Q: An arginine, long and positively charged, sits in a helix of the target, a response regulator receiver domain-containing protein from Tranquillimonas alkanivorans.

The target's sequence is: MSRLNIIIAEDEALIALDLRCMCEDAGHRVLSEARSAGEARQVFSALVPDLLLTDMDLAEGSDGVEVVRDLRRHAPDTCIVFVTATSDQSTLDRISAVQPDMVLAKPVTELDLERAFRLAQGAVAQSATHGALRHRQPHQGAK

The binder is a nanobody, starting as: QVQLVESGGGLVQPGRSLRLSCAASGYTLVNIRVAWYRQAPGKQRELVASILYGDITNYADSVKGRFTISRDNGKNTVYLQMNSLKPEDTAVYYCNVGRPIYWGQGTQVTVSS

A model of the two together, with the target as the first chain:
């Protein structure tokens, strides 16, 4: 399976480190991390990752929904996975508004993340197939 | 590899009900967004319903109150219960996992007198 380029939005440093370690131990690359939606706008703006792992509750009163909406403006095909401790209905309704590909409960396991990796890897493989079929211009403007 | 198989389509009279099934193999549907789409002749594929972690559901306005999406994790299957069917519900219905990664082959639903 392909090596993924991953970004992480998580405001708790030990949880962010744990996620990074699990991603890297699985052979994937963590491109960048952010603790808030404001930081995410700055550090993710030039990135087109395969997978975003985001918490719902982030620093400075920001949330993962903001991160997803901002990212989709320039990386609409990124696989979106929420990793959250929160299970109350109102929070899950807000997460559902951005139609993520998966939601995982904290604490997350390596098995849970492997399922997220397989989902994102499927999307990468499908994009490569479409690019090959469209030959010469696999991305926008590449005439 | 991941396979999605839709079933339960058919020809029905207006006002009747059908239950569609999407059975997955090679991948568990637990904690993953699963959606039903439909495509009528000459139209683009449109979202009908989706189900997410915690059984959070979303519906297109045109089916709200008539259709119900549900999940049985024990059978690794997602259902679409379609009540009060109308001729405008006639379409091929597709199950989808991941956007837009895995699709089933589709099941035809025809609502006519």
């Amino acid at each position: 399976m392909s090596r993924l380029n991953i970004i992480i939005a998580e405001d708790e440093a030990l949880i962010a480190l744990d996620l990074r370690c699990m991603c890297e131990d699985a052979g994937h690359r963590v491109l960048s991390e952010a603790r808030s939606a404001g930081e995410a706008r700055q550090v993710f703006s030039a990135l087109v990752p395969d997978l975003l792992l985001t918490d719902m509750d982030l620093a400075e009163g920001s949330d993962g929904v903001e991160v997803v909406r901002d990212l989709r403006r320039h990386a609409p095909d990124t696989c979106i996975v929420f990793v959250t401790a929160t299970s109350d209905q109102s929070t899950l309704d807000r997460i559902s508004a951005v139609q993520p590909d998966m939601v995982l409960a904290k604490p997350v396991t390596e098995l849970d993340l492997e399922r997220a990796f397989r989902l994102a890897q499927g999307a990468v493989a499908q994009s490569a197939t479409h690019g090959a079929l469209r030959h010469r211009q696999p991305h926008q403007g590449a005439k | 590899q991941v396979q999605l198989v839709e079933s339960g389509g058919g020809l029905v009279q207006p006002g009747r009900s059908l239950r569609l099934s999407c059975a997955a193999s090679g991948y568990t549907l637990v904690n993953i967004r699963v959606a039903w789409y439909r495509q009528a002749p000459g139209k683009q594929r449109e979202l009908v319903a989706s189900i997410l972690y915690g059984d959070i559901t979303n519906y297109a306005d045109s089916v709200k109150g008539r259709f119900t999406i549900s999940r049985d994790n024990g059978k690794n299957t997602v259902y679409l219960q379609m009540n009060s069917l109308k001729p405008e519900d006639t379409a091929v219905y597709y199950c989808n996992v991941g956007r837009p990664i895995y699709w089933g082959q589709g099941t035809q639903v025809t609502v006519s007198s």

How are its mutants judged?

A: Each is compared with the incumbent, the best design so far. Structures and binding effects alike come from computation, not measurement. Residues are numbered sequentially along each chain, without an antibody scheme. The starting nanobody has no reliable predicted placement on the target.

Q: True or false: the mutant with T28->D and I101->V is predicted to outperform the start.

A: True, and it becomes the incumbent. A pose emerges in which CDR1's D28 hydrogen-bonds through its backbone to target R115. In CDR3, V101 rests against target A123 and Q126, with a backbone bond to the latter. An acid may suit the arginine's neighborhood, but neither edit is tested alone.

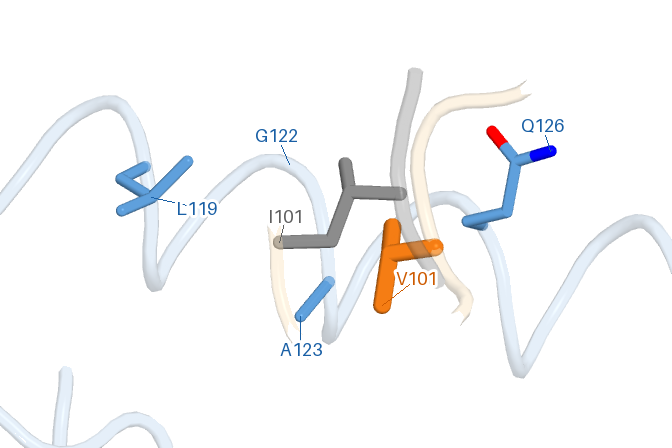
I101->V beside target L119, G122, A123 and Q126, with the old side chain gray, the new one orange and target residues blue. Only one of the repeated predictions is pictured each time, with dashes for its possible hydrogen bonds; a bond that most other predictions lack is treated as absent in the text.

Q: What is your best estimate: do N31->G and R99->P strengthen, weaken or preserve binding?

A: They weaken it greatly, by this estimate, leaving no dependable pose. In the incumbent, N31 pairs backbones with target V103, while R99 hydrogen-bonds to target Q99 and D101, despite the like charge of target R72 nearby. Proline lacks both arginine's reach and a backbone NH, which may be the trouble.

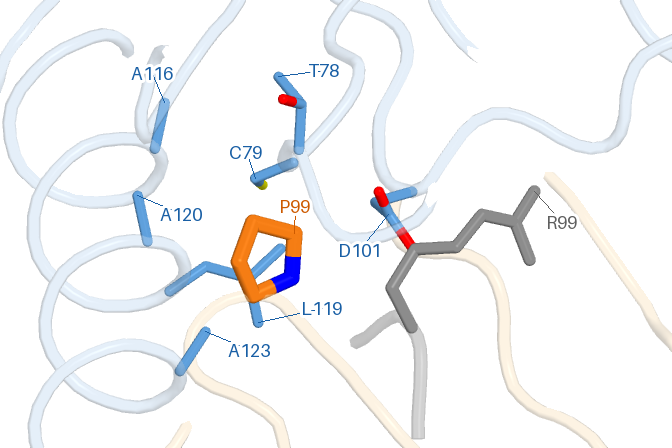
R99->P, laid onto the incumbent's pose, near target C79, D101 and L119.

Q: What do G98->Q and Y102->S do to affinity?

A: They lower predicted affinity sharply, and the placement becomes uncertain. The incumbent's G98 only grazes target D101 and L119, but its Y102 lies against target L119 and G122. Serine cannot cover that helix surface as a ring does, a plausible cost, though the edits are not separated.

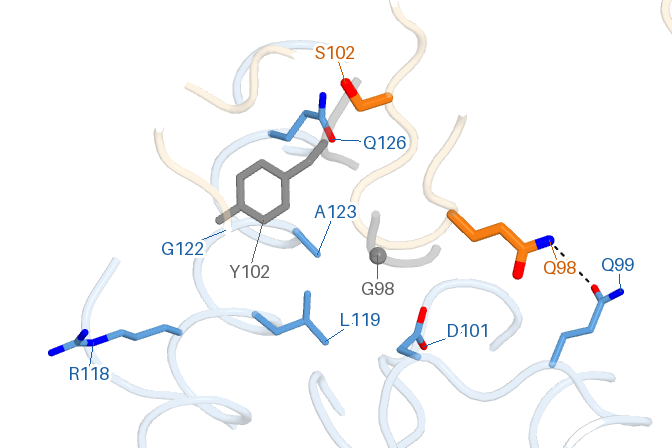
Y102->S and G98->Q with target D101, L119 and G122.

Q: True or false: N31->L, G98->Y and V101->H together would beat the incumbent.

A: False, they are predicted to do far worse, with no trustworthy pose. The incumbent's contacts here are with target V103 at position 31, D101 and L119 at 98, and A123 and Q126 at 101. Which replacement disturbs them is unclear.

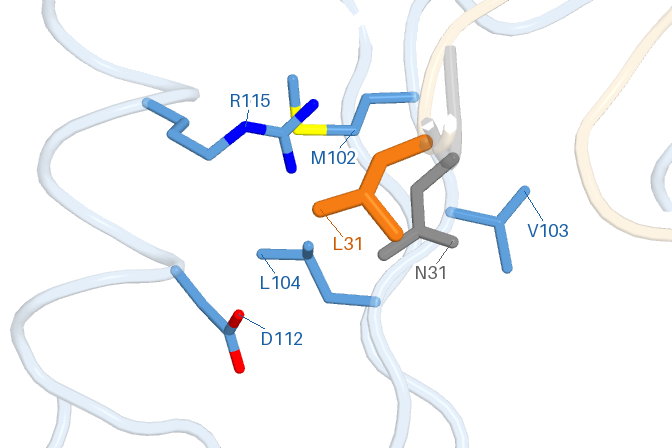
N31->L, laid onto the incumbent's pose, near target M102, V103 and R115.

Q: What is your estimate for S50->F with V97->D?

A: Much weaker predicted binding, and no settled pose. S50 in CDR2 hydrogen-bonds to target Q99, which a phenylalanine side chain cannot do. V97 in CDR3 brushes target L119, an unwelcoming neighbor for a charge. Either edit could be responsible.

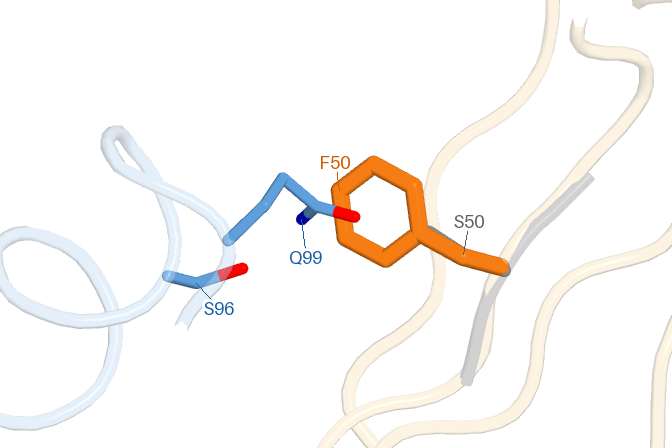
S50->F, laid onto the incumbent's pose, beside target S96 and Q99.

Q: How does affinity respond to Y27->N, L29->M and R33->S in CDR1?

A: It falls steeply in the prediction, and the pose is no longer reliable. The incumbent's L29 hardly meets target R115, but its Y27 leans on target R115 and R118 and bonds to the former's backbone. Its R33 runs along target Q99, P100 and D101, bonding to the first and last. Shortening both large side chains probably removes too much support.

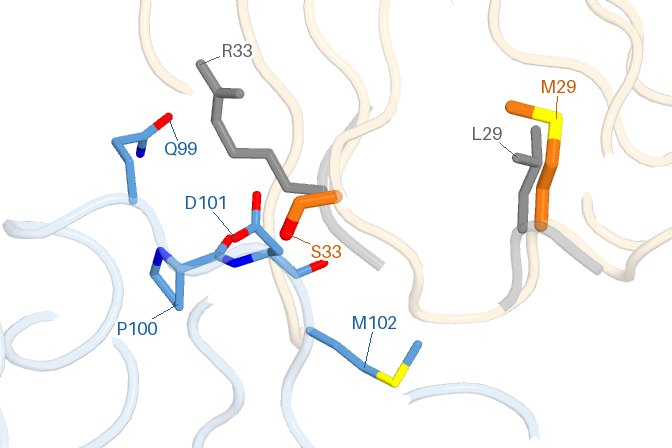
R33->S and L29->M, laid onto the incumbent's pose, near target Q99 through M102.

Q: True or false: a mutant carrying N31->G, L52->D and V101->A would outperform the incumbent.

A: True, as predicted, and all three carry forward. G31 keeps the backbone pairing with target V103, so that bond needs no asparagine. In CDR2, D52 trades leucine's packing on target S96, P100 and V103 for a hydrogen bond to S96. A101 sits against target G122 and A123, rather than A123 and Q126. Binder Y102 gains a bond to target R118's backbone, while binder R33 and S50 lose theirs to target Q99. The credit cannot be divided.

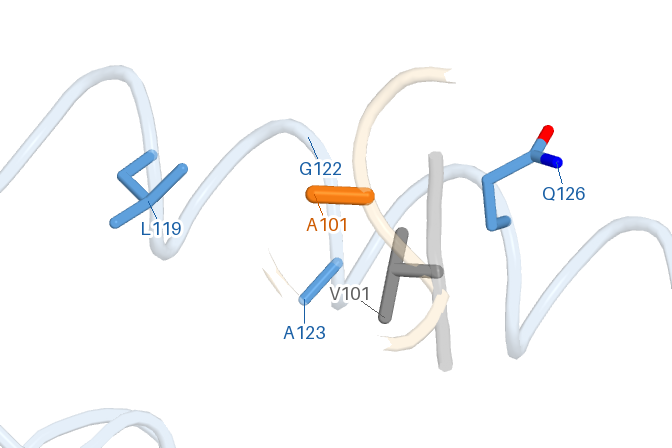
V101->A with target L119, G122, A123 and Q126.

Q: Would you expect V30->L and I56->S to strengthen, weaken or preserve binding?

A: Weaken it severely, by this estimate, with no convincing pose. The incumbent's V30 bonds to target R115 through its backbone, and its I56, in CDR2, covers target L92, D93 and S96. A small polar serine may leave that leucine poorly covered, though the edit at 30 could also matter.

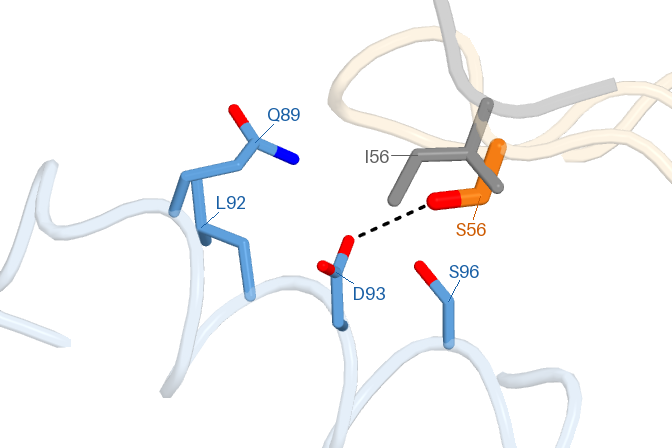
I56->S with target Q89, L92, D93 and S96.

Q: What do I56->V and G98->E do to affinity?

A: They raise predicted affinity, making a new incumbent. V56 retains nonpolar contact with target L92 and S96 but lets go of D93. E98 finds no lasting partner. The pose shifts: binder D28 forms a salt bridge with target R115, and binder R99 bonds to target D77's backbone, while binder G26 and Y27 lose their bonds to target R118 and R115. The gain may lie in this rearrangement.

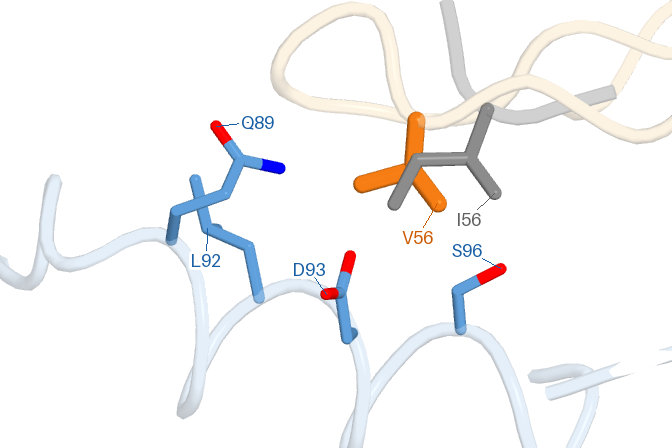
I56->V with target Q89, L92, D93 and S96.

Q: True or false: Y27->N, D52->T and Y53->E would improve on that.

A: False, the mutant is predicted to fall far behind, without a clear pose. The incumbent's Y27 now only skims target L119, but D52 bonds to target S96, and Y53 nestles against target L92 and V103. Putting a charge against those nonpolar residues is a likely, though unisolated, cost.

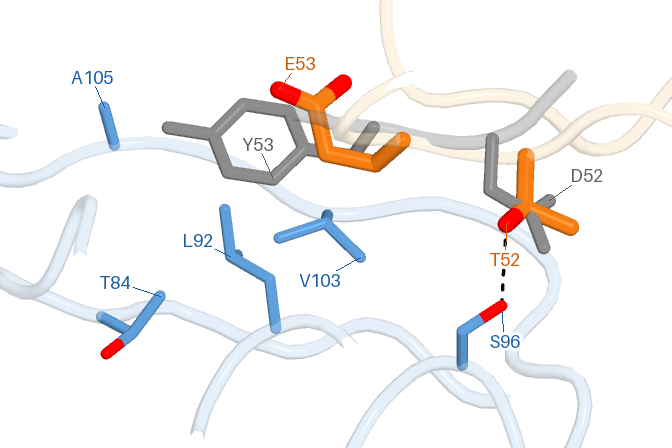
Y53->E and D52->T with target L92, S96 and V103.

Q: What is your estimate for P100->G with A101->I?

A: A large predicted weakening, and no dependable placement. The incumbent's P100 presses on target L119 and G122, and its A101 makes a backbone bond to target Q126. The edits loosen CDR3 and add bulk, but the contacts do not reveal why that fares badly here.

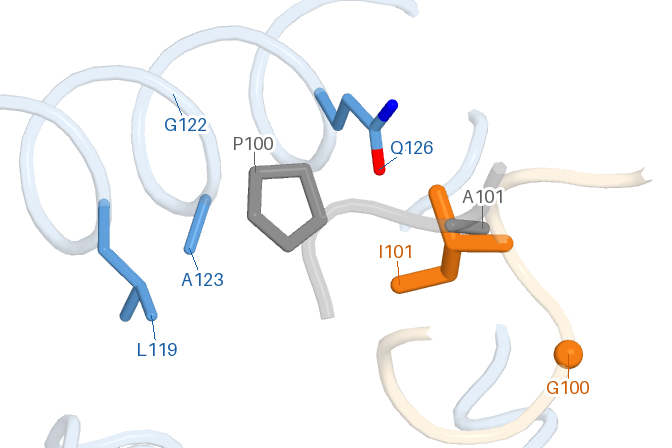
P100->G and A101->I, laid onto the incumbent's pose, near target L119, G122, A123 and Q126.

Q: What happens to affinity with R33->Q, P100->T and A101->T?

A: It drops far in the prediction, and the pose is again uncertain. Binder R33 has no persistent target contact in this incumbent. The threonines bring hydroxyls to the stretch facing target L119, G122 and Q126, perhaps a poor match for its nonpolar part.

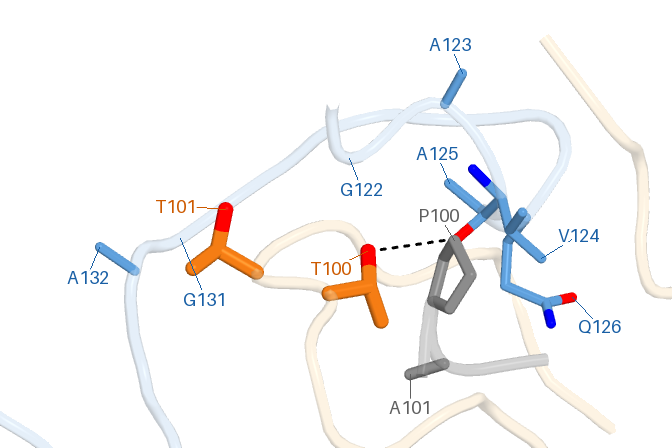
P100->T and A101->T with target G122, A123 and Q126.

Q: True or false: I32->V plus A101->I would outperform the incumbent.

A: False, the prediction is far worse. V32 in CDR1 touches target M102 just as isoleucine does, and I101 keeps the backbone bond to target Q126. These contacts leave the drop unexplained.

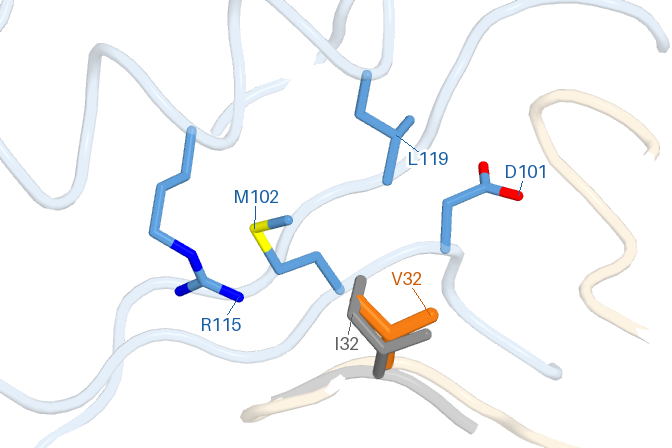
I32->V with target D101, M102, R115 and L119.

Q: Do you expect L29->E, V30->I and R33->K to strengthen, weaken or preserve binding?

A: Weaken it markedly, by this estimate, with no credible pose. Of the three original residues, only V30 holds the target firmly, by its backbone bond to R115. Both larger replacements at 30 accompany a lost pose, hinting at limited room, but neither comes alone.

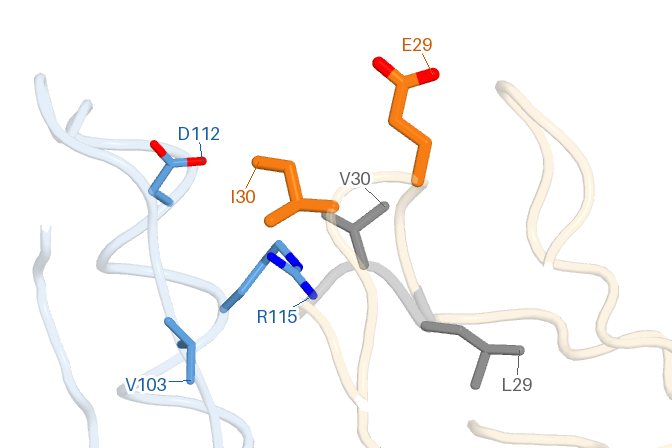
V30->I and L29->E, laid onto the incumbent's pose, near target V103, D112 and R115.

Q: What do V30->S and A101->I do to affinity?

A: They lower it, in the prediction. S30 keeps the backbone bond to target R115 and adds one from its hydroxyl, while I101 still bonds to target Q126. The pose shifts, and an extra hydrogen bond does not guarantee a better design.

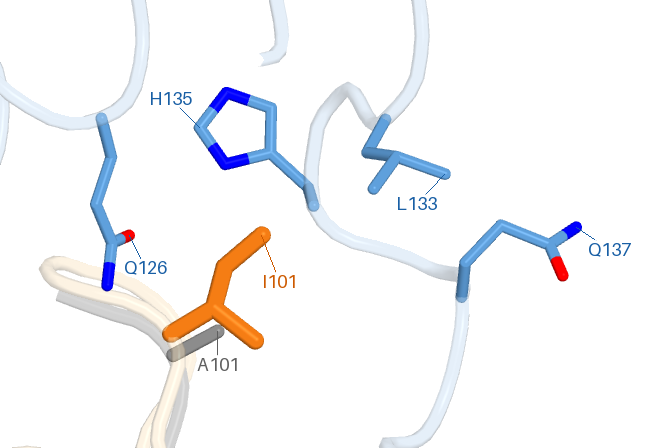
A101->I with target Q126, L133, H135 and Q137.

Q: True or false: I32->V, E98->G and P100->G together would beat the incumbent.

A: True, by prediction, and this mutant takes over. V32 stays on target M102. The restored G98 lightly touches target D101, L119 and A123, while G100 gives up proline's packing and just grazes target Q126. The pose shifts, restoring binder G26's bond to target R118 and Y27's hold on target R115, at the cost of binder D28's salt bridge and V56's contact with target L92. Two glycines may let CDR3 settle differently.

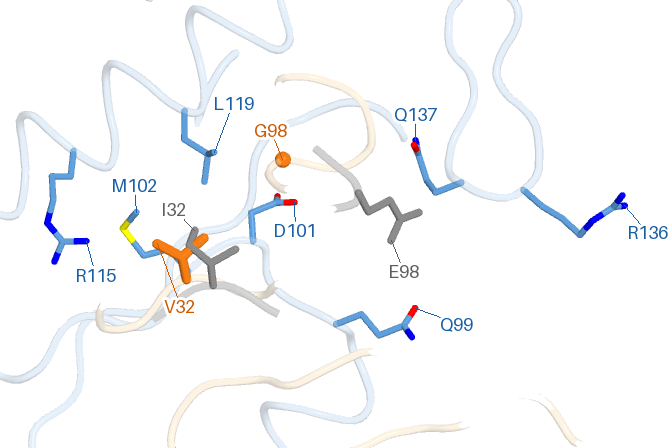
I32->V and E98->G with target D101, M102, R115 and L119.

Q: What is your best estimate for A101->I alone?

A: It strengthens binding, by this estimate, and is kept. Alanine reaches target G122 and A123, whereas isoleucine also reaches target D101 and L119. Binder Y27 gains packing on target M102 and L119, though binder R99 loses a salt bridge to target D101. This time the edit is isolated. It appears in three losing mutants, all with E98, so its value probably depends on the surrounding loop and pose.

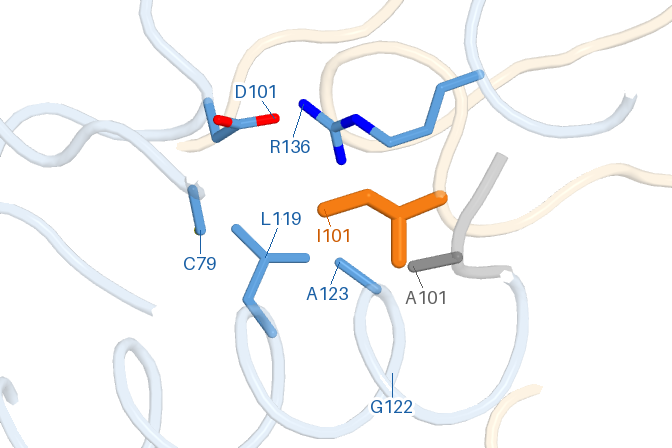
A101->I with target D101, L119, G122 and A123.

Q: Which design comes out best overall?

A: That last mutant, predicted to bind far better than the start, with a confidently modelled interface. It carries T28->D, N31->G, I32->V, L52->D, I56->V and P100->G, while positions 98 and 101 are back to their starting residues.

Its sequence is: QVQLVESGGGLVQPGRSLRLSCAASGYDLVGVRVAWYRQAPGKQRELVASIDYGDVTNYADSVKGRFTISRDNGKNTVYLQMNSLKPEDTAVYYCNVGRGIYWGQGTQVTVSS

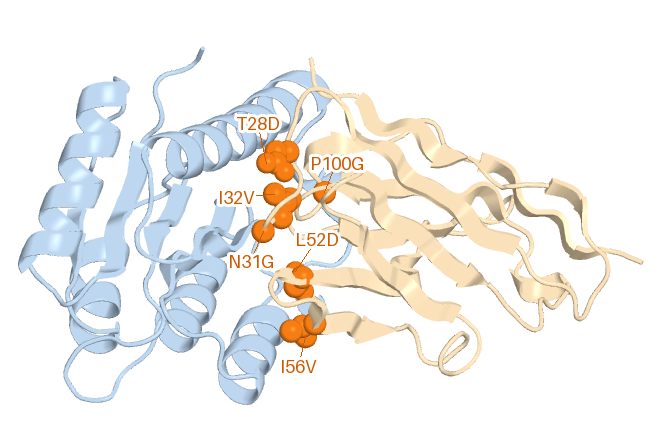
The whole final complex, with the target pale blue, the binder pale orange and side chains that differ from the start as orange spheres.

Q: What does this target want from a binder?

A: The predictions favor a CDR1 that works largely through its backbone: G31 and R33 pair with target V103 and D101, and G26, D28 and V30 bond to target R118 or R115. Side chains add cover, with aromatic Y27 against the target's R115 helix, nonpolar V32 on target M102, and long R33 along target Q99 to D101.

In CDR2, they favor polar D52 and N58 bonding to target S96, with aromatic Y53 and aliphatic V56 on target L92. In CDR3, they favor R99 reaching target P76's backbone, and bulky I101 and Y102 on target L119 and G122, with the isoleucine apparently needing glycines at 98 and 100.

They disfavor shrinking the tyrosines, making 56 polar, enlarging 30, or putting proline at 99, phenylalanine at 50 or an acid at 53 or 97. Those warnings come from combined edits, so each is tentative.